# Reading an antibody interface with profilin

Target, profilin: MSHLQNLLLDALLGTKHVDSAALINIQEQTVCVASPGFNIMPTDVRTLVNGYAKNPLQARREGLYFKEKDYRCVRADESSLYAKNENGGVIIVKTHLYLIVATYNESMFPSVCVEATEKLGEYLRKKGN

Starting antibody Fv: VH: QVQLVQSGAEVKKPGSSVKVSCKASGGTILFYGAHWVRQAPGQGLEYLGYILPFIDHTNYNEKFKGRVTITADKSTSTAYMELSSLRSEDTAVYYCARTPTPYSGYSILYWGQGTMVTVSS VL: DVVMTQSPLSLPVTLGQPASISCRSSQSLVASNGDTLLYWFQQRPGQSPRRLIYKGSNRDSGVPDRFSGSGSGTDFTLKISRVEAEDVGVYYCMQDYQDLDTFGQGTKLEIK

Here is the predicted structure of the unmutated complex.
């Protein structure tokens, strides 16, 4: 297991405002690492990689369907997608190699979850990842 | 192994400010929470607040809001806690603490040695 | 805010005998993922606190197996199966359920 991948997971979960997190390899379409109990199915991976990662405008029009739940798009661009519903939210950040996926629930600060995920994406992009 | 080394003891007058430093070695604070806790003589532990350095996010115990400021210098792996408008009841040992890796849980694990701050006229 | 209440506040114990410390929270500390966000710390005289137990019942590395944590929801217990001289100190429970942590008042363990 990559030391860097575990460090990213630690940073997100250690905020106490990330409920679940995962790192997805874009080219391989595989889950590299995920928090305990965060079971991202292959169809979810394809939806994120082949849908959002290629066409963020789709999320703006249709929202995000992920892990059998619907989310309304708050914002989406080439680097990130933030969507939420009444029970929580999902932030997905794209880097050169990865999608960083993080969720929050209703007891957490959405701004901390979203900002931490986006900052880690910036960190990875600056290192060429 | 992560070690947290704090600045030395201080004696302050009422109404002044104190700034305590906490330097991490053998590890970093960049991707972890840095927390501050105090303990008045003969008393229990009292939580002050925290910073998440990589997003510059802070949150403070309401009791100290307006008087406490927590900052970090990412390049030196150093966290700071400043307490202003000091009173005699602020006399305490001030501890910094850092969260662990995920394999050891996500709450405070590593503690500095403590910094005695004495407020007297 | 979550209030953490410990009992007893003073606990004299005979060497080799068991000790039990209670901690009660004003609300459930169980997170949505099932984790119990309750922690135990030991503070020996003149030292910084040391974490013993994380997430209710898990011992940290290097913590002797005579220490155990248990409990659920709002009622928690730290047990020492056979008290040793080195166990003298003050024990704190702490909640990490809210964004800001809260400690119990502490339990002073002494050898009688």
């Amino acid at each position: 297991m990559s030391h860097l991948q575990n460090l990213l997971l630690d940073a997100l979960l250690g905020t106490k405002h990330v409920d679940s997190a995962a790192l997805i390899n874009i080219q391989e379409q595989t889950v590299c690492v995920a928090s305990p109990g965060f079971n991202i199915m292959p169809t979810d991976v394809r939806t994120l990689v082949n849908g959002y990662a290629k066409n963020p405008l789709q999320a703006r029009r249709e929202g995000l369907y992920f892990k059998e739940k619907d989310y309304r798009c708050v914002r989406a661009d080439e680097s990130s997608l933030y969507a939420k519903n009444e029970n929580g939210g999902v932030i997905i950040v794209k880097t050169h190699l990865y999608l960083i996926v993080a969720t929050y629930n209703e007891s957490m600060f959405p701004s901390v979850c979203v900002e931490a995920t986006e900052k880690l994406g910036e960190y990875l992009r600056k290192k060429g990842n | 192994q992560v070690q947290l080394v704090q600045s030395g003891a201080e004696v302050k007058k009422p109404g002044s400010s104190v700034k305590v430093s906490c330097k991490a070695s053998g590890g970093t604070i960049l991707f972890y929470g840095a927390h501050w806790v105090r303990q008045a003589p003969g008393q229990g532990l009292e939580y002050l607040g925290y910073i998440l350095p990589f997003i510059d996010h802070t949150n403070y115990n309401e009791k100290f809001k307006g008087r406490v400021t927590i900052t970090a210098d990412k390049s030196t792996s150093t966290a700071y806690m400043e307490l202003s408008s000091l009173r005699s009841e602020d006399t305490a040992v001030y501890y910094c603490a850092r969260t662990p890796t995920p394999y050891s849980g996500y709450s405070i694990l590593y503690w500095g040695q403590g910094t005695m701050v004495t407020v007297s006229s | 805010d979550v209030v953490m209440t410990q009992s007893p506040l003073s606990l004299p114990v005979t060497l080799g005998q068991p000790a039990s410390i209670s901690c009660r929270s004003s609300q459930s500390l169980v997170a949505s993922n099932g984790d119990t966000l309750l922690y135990w710390f030991q503070q020996r005289p003149g030292q910084s606190p040391r974490r013993l137990i994380y997430k209710g019942s898990n011992r940290d590395s290097g913590v002797p197996d005579r220490f155990s944590g248990s409990g659920s929801g709002t009622d928690f217990t730290l047990k020492i199966s056979r008290v040793e001289a080195e166990d003298v100190g003050v024990y704190y429970c702490m909640q990490d359920y809210q964004d800001l942590d809260t400690f119990g008042q502490g339990t002073k363990l002494e050898i009688k």

Residues are numbered sequentially along each chain. Every structure here, and every gain, loss or tie in binding, is a computational estimate rather than a measurement.

The site on profilin is mostly helical. Heavy-chain F31, F54 and I55 cover a patch that includes profilin L7, A11, A116, K119 and L120, while CDR-H3 lies against D10, L13 and G14. On a neighbouring profilin loop, K16 forms salt bridges with light-chain D96 and D101, and H17 hydrogen-bonds to light-chain D99.

Each candidate is made from, and compared with, the best design so far, called the reference.

## Heavy-chain F54E

Q: Is F54E bad news for predicted binding?

A: Yes, it suffers badly. In CDR-H2, F54 rests against profilin A11, A116, K119 and L120. Glutamate puts a charge on this largely nonpolar surface, a likely mismatch, although the modelled complex is too uncertain to show its contacts. F54 stays.

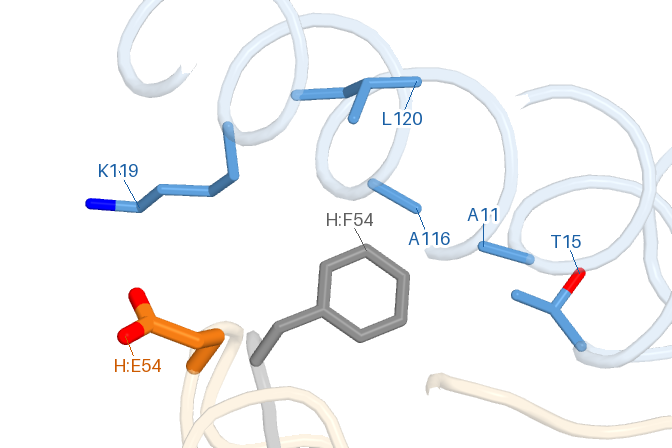
Heavy-chain F54E, with the old side chain gray, the new one orange, and profilin A11, A116, K119 and L120 blue. Here and below, any dashes link polar atoms that lie close in one sampled model; some don't hold up in repeat predictions, and the text doesn't count them.

## Heavy-chain I55V

Q: True or false: I55V is expected to favor binding.

A: False; it is expected to disfavor binding strongly. I55, also in CDR-H2, touches profilin E115, A116 and K119. Valine is one carbon smaller and may fill that space poorly, but no reliable structure emerges to confirm this. I55 stays.

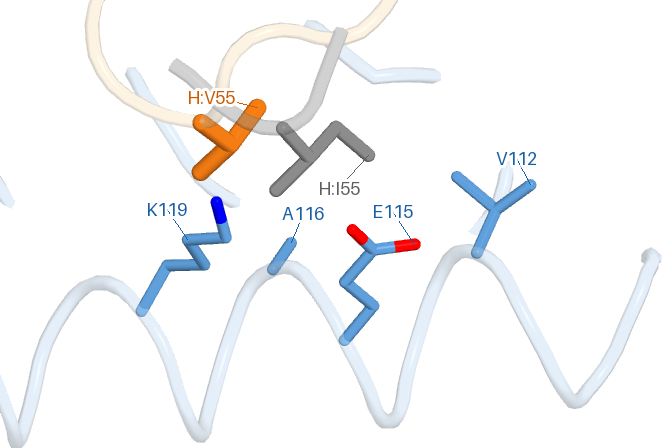
Heavy-chain I55V beside profilin V112, E115, A116 and K119.

## Heavy-chain P102Y

Q: With P102Y, is predicted binding increased, decreased or unchanged?

A: Greatly increased. In CDR-H3, proline contacts only profilin D10. Tyrosine reaches L9, L13 and P36 and makes a backbone hydrogen bond to D10. Its ring probably helps by covering nonpolar surface beyond proline's reach.

Among other shifts, heavy-chain Y32 trades contact with profilin L7 for a hydrogen bond to D10. This candidate becomes the reference.

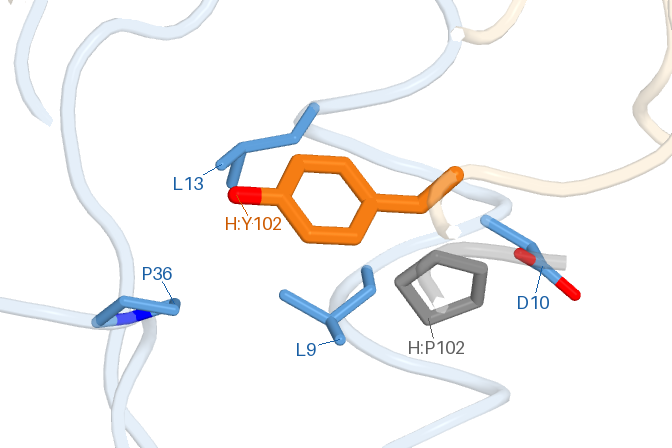
Heavy-chain P102Y beside profilin L9, D10, L13 and P36.

## Heavy-chain I55M

Q: Assume I55M is introduced. Is binding predicted to drop?

A: Yes, sharply. Methionine keeps isoleucine's contacts with profilin V112, E115 and A116 but loses K119. Heavy-chain H57 also parts from profilin V112, and heavy-chain Y32 loses its bond to D10. Taken with the valine result, this suggests that both size and shape matter here. I55 stays.

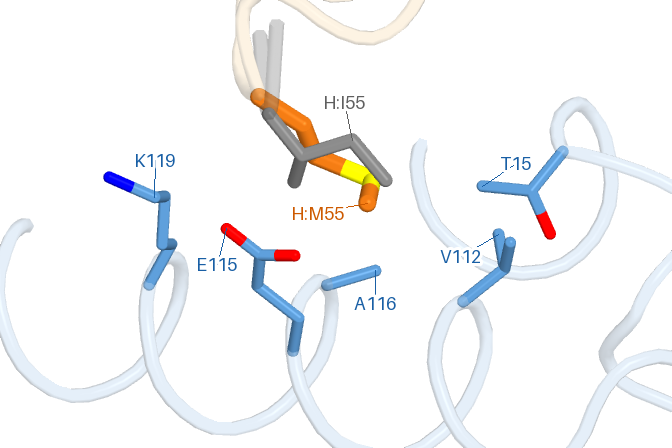
Heavy-chain I55M beside profilin V112, E115, A116 and K119.

## Light-chain Q98E

Q: How does the Q98E candidate bind compared with the reference?

A: It is predicted to bind about as well. This CDR-L3 glutamine only grazes profilin K16, and glutamate makes no lasting contact. An acid near a lysine seems to offer little unless the two actually pair. The reference is unchanged.

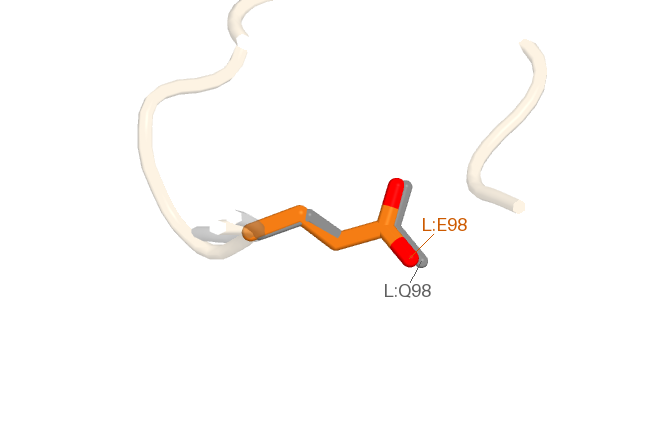
Light-chain Q98E, with no profilin residue close enough to draw.

## Heavy-chain P100G

Q: Does P100G spell trouble for binding?

A: No, predicted binding rises. Neither residue holds steadily to profilin, so the effect is probably indirect: glycine may let CDR-H3 settle in a way that rigid proline prevents. Heavy-chain T101 now meets profilin D10, heavy-chain Y106 meets L9, and light-chain D96 gains a backbone hydrogen bond to K16.

In exchange, heavy-chain F31 and Y102 lose touch with profilin D10 and L13, respectively. P100G joins P102Y in the reference.

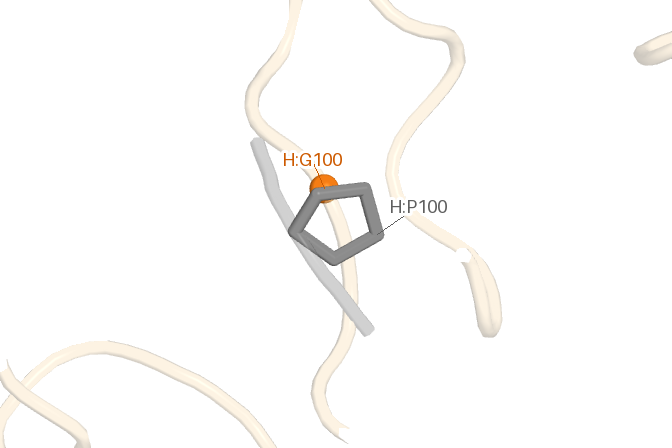
Heavy-chain P100G, with no profilin residue close enough to draw.

## Light-chain D99E

Q: True or false: D99E would favor binding in the model.

A: False; modelled binding falls steeply. In the reference, this CDR-L3 aspartate hydrogen-bonds to profilin H17, makes a backbone hydrogen bond to K16 and leans on F109. Glutamate engages only H17, and light-chain D96 loses its packing against K16. With the charge unchanged, the extra length is the likely problem. D99 stays.

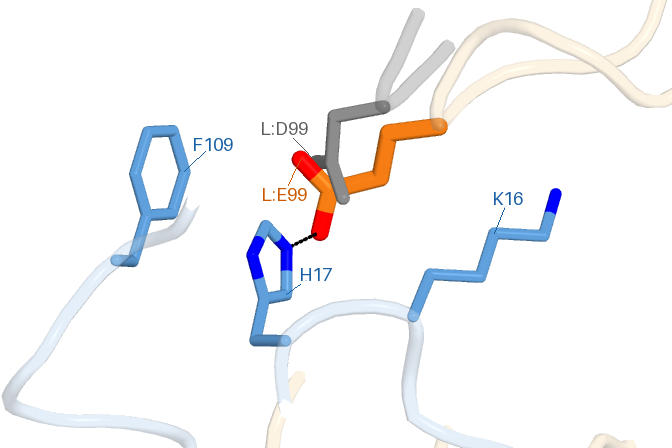
Light-chain D99E beside profilin K16, H17 and F109.

## Heavy-chain Y102I

Q: Classify predicted binding after Y102I: increased, decreased or unchanged?

A: Decreased. Isoleucine retains the backbone bond to profilin D10 and the contact with P36, but misses L9. Heavy-chain Y106 also loses its hold on L9, and new hydrogen bonds to profilin N6 and D10 apparently fail to compensate. A broad ring seems to suit this patch better than either isoleucine or proline. Y102 stays.

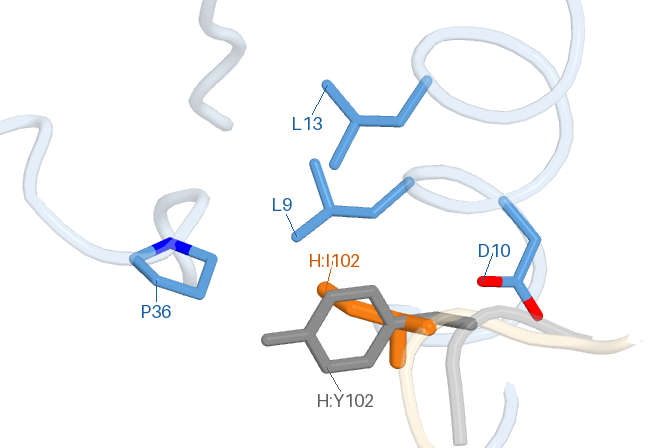
Heavy-chain Y102I beside profilin L9, D10, L13 and P36.

## Heavy-chain Y32H + A34V

Q: Suppose Y32H + A34V are introduced together. Is binding predicted to drop?

A: No, it is predicted to rise. In CDR-H1, histidine still lies against profilin D10 but lacks tyrosine's hydrogen bond, while position 34 has no stable target contact before or after. Heavy-chain Y106 gains a bond to the backbone of profilin D10 as Y102 loses its backbone bond to that residue. Heavy-chain F31 and Y102 recover their contacts with profilin D10 and L13.

The loops may be repacking, but neither mutation is tested alone, so neither can take the credit. Both enter the reference.

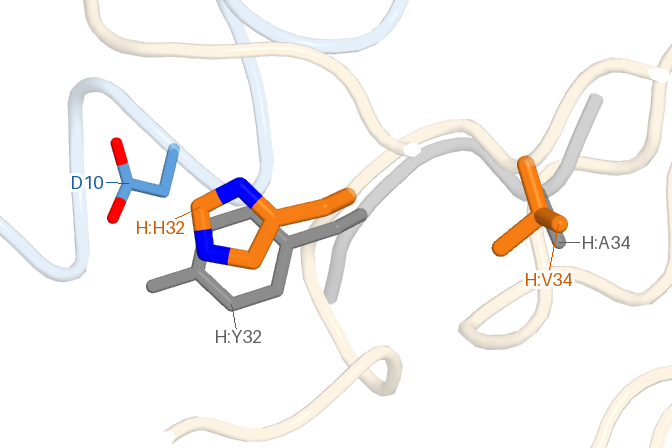
Heavy-chain Y32H + A34V, shown with profilin D10.

## Heavy-chain F54W

Q: How does binding by the F54W candidate compare with the reference?

A: It is computed to be weaker. Phenylalanine now nestles against profilin A11, K119, L120 and Y123. Tryptophan touches A11 and T15 and hydrogen-bonds to the A11 backbone, but gives up the rest. Heavy-chain Y106 also loses its hydrogen bonding to profilin D10. The larger ring probably fits less well, despite its new bond. F54 stays.

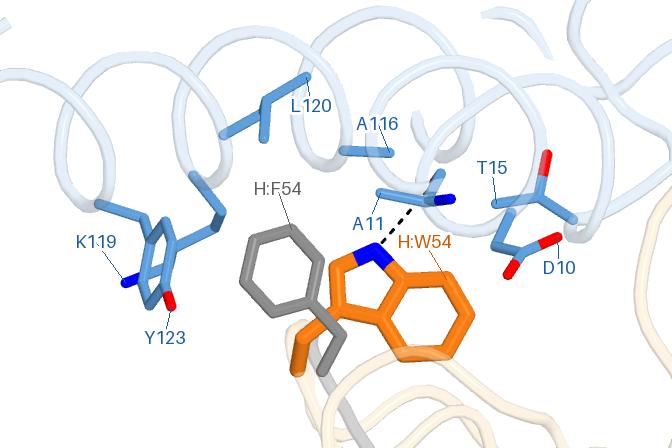
Heavy-chain F54W beside profilin A11, T15, K119, L120 and Y123.

## Light-chain D99L

Q: Is D99L bad news for binding?

A: Yes, predicted binding suffers. Aspartate hydrogen-bonds to profilin H17 and touches F109. Leucine touches both, but its nonpolar side chain cannot supply the bond, which may account for the loss. D99 stays.

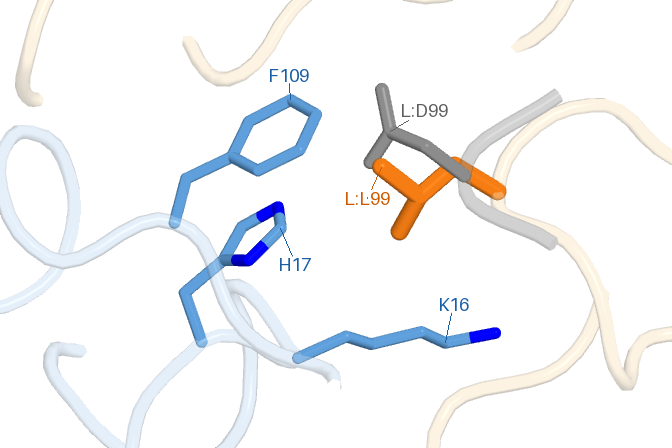
Light-chain D99L beside profilin K16, H17 and F109.

## Light-chain D99K

Q: True or false: D99K is predicted to favor binding.

A: False; a large loss is predicted. Lysine lies against profilin H17 and F109 without aspartate's hydrogen bond, and heavy-chain Y106 stops bonding to profilin D10. A long, positive side chain near profilin K16 may add repulsion to a poor fit. The reference stands.

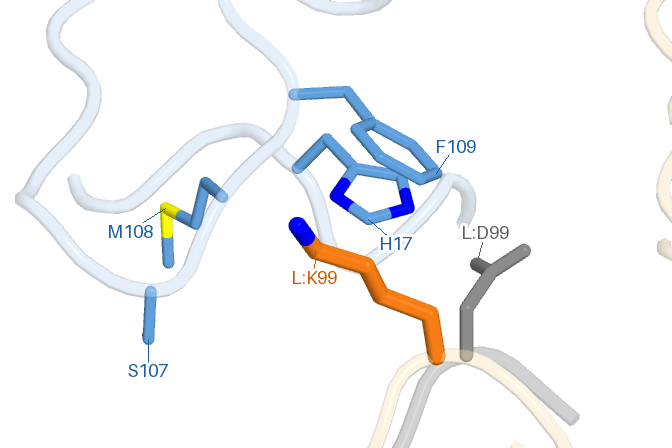
Light-chain D99K beside profilin H17, S107, M108 and F109.

## Light-chain D99S

Q: Does D99S leave expected binding increased, decreased or unchanged?

A: Greatly decreased. Serine keeps the contact with profilin F109 but loses the bond to H17. It may be too short to bond as aspartate does, or to lean on H17 as leucine does. D99 stays.

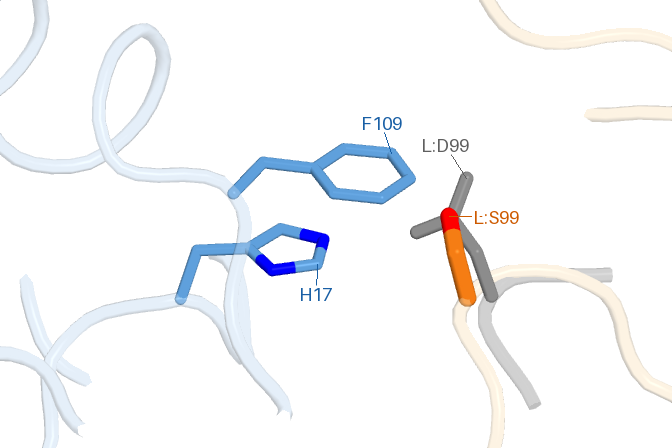
Light-chain D99S beside profilin H17 and F109.

## Heavy-chain H57Y

Q: Assume H57Y is introduced. Is binding predicted to drop?

A: No, it is predicted to stay about level. At this CDR-H2 position, either ring rests on profilin V112, and tyrosine finds no additional partner. H57 stays.

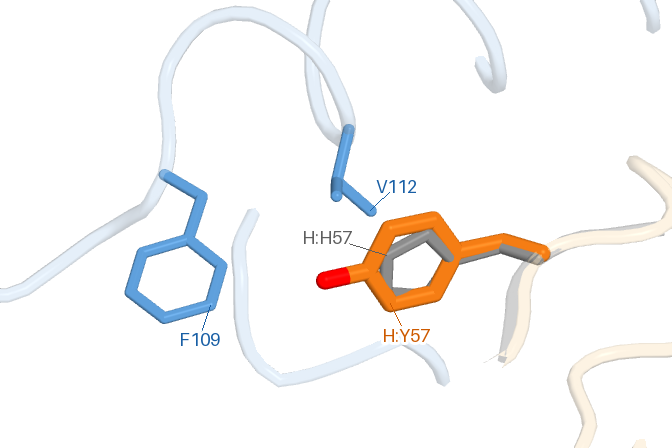
Heavy-chain H57Y beside profilin F109 and V112.

## Heavy-chain Y32H + A34V + P100G + P102Y

The best design of the series carries these four mutations. It is predicted to bind far better than the starting antibody, and its interface is modelled with confidence.

Its sequence: VH: QVQLVQSGAEVKKPGSSVKVSCKASGGTILFHGVHWVRQAPGQGLEYLGYILPFIDHTNYNEKFKGRVTITADKSTSTAYMELSSLRSEDTAVYYCARTGTYYSGYSILYWGQGTMVTVSS VL: DVVMTQSPLSLPVTLGQPASISCRSSQSLVASNGDTLLYWFQQRPGQSPRRLIYKGSNRDSGVPDRFSGSGSGTDFTLKISRVEAEDVGVYYCMQDYQDLDTFGQGTKLEIK

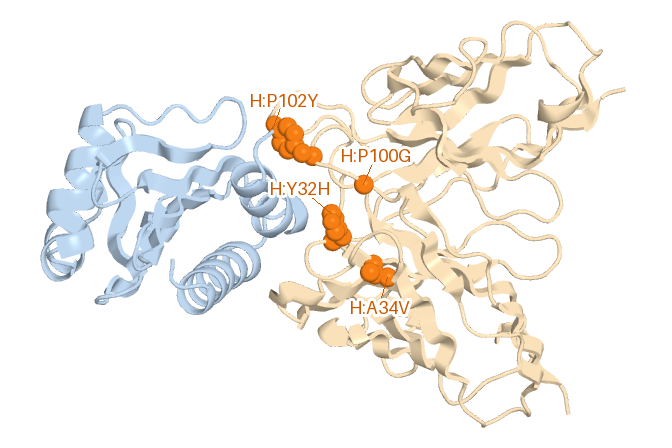
The whole final complex, with profilin pale blue, the antibody pale orange and the side chains that differ from the start as orange spheres.

## What profilin wants from a binder

In CDR-H3, the predictions favor tyrosine at heavy-chain 102, covering profilin L9, L13 and P36, alongside heavy-chain Y106 bonding to L9 and D10. They also prefer glycine to proline at heavy-chain 100, and favor heavy-chain H32 and V34 as a pair, possibly for their effects on loop shape.

Against profilin's helices, they favor closely fitting nonpolar side chains: phenylalanine at heavy-chain 54 and isoleucine at 55. At the K16 and H17 loop, the preferred design uses light-chain aspartates, with D96 forming a salt bridge and D99 a hydrogen bond. Heavy-chain 57 tolerates tyrosine, and light-chain 98 tolerates glutamate.

The predictions argue against an acid or a larger ring at heavy-chain 54, valine or methionine at 55, and proline or isoleucine at 102. They also disfavor every replacement tried for light-chain D99, even glutamate, so matching the charge is not enough there.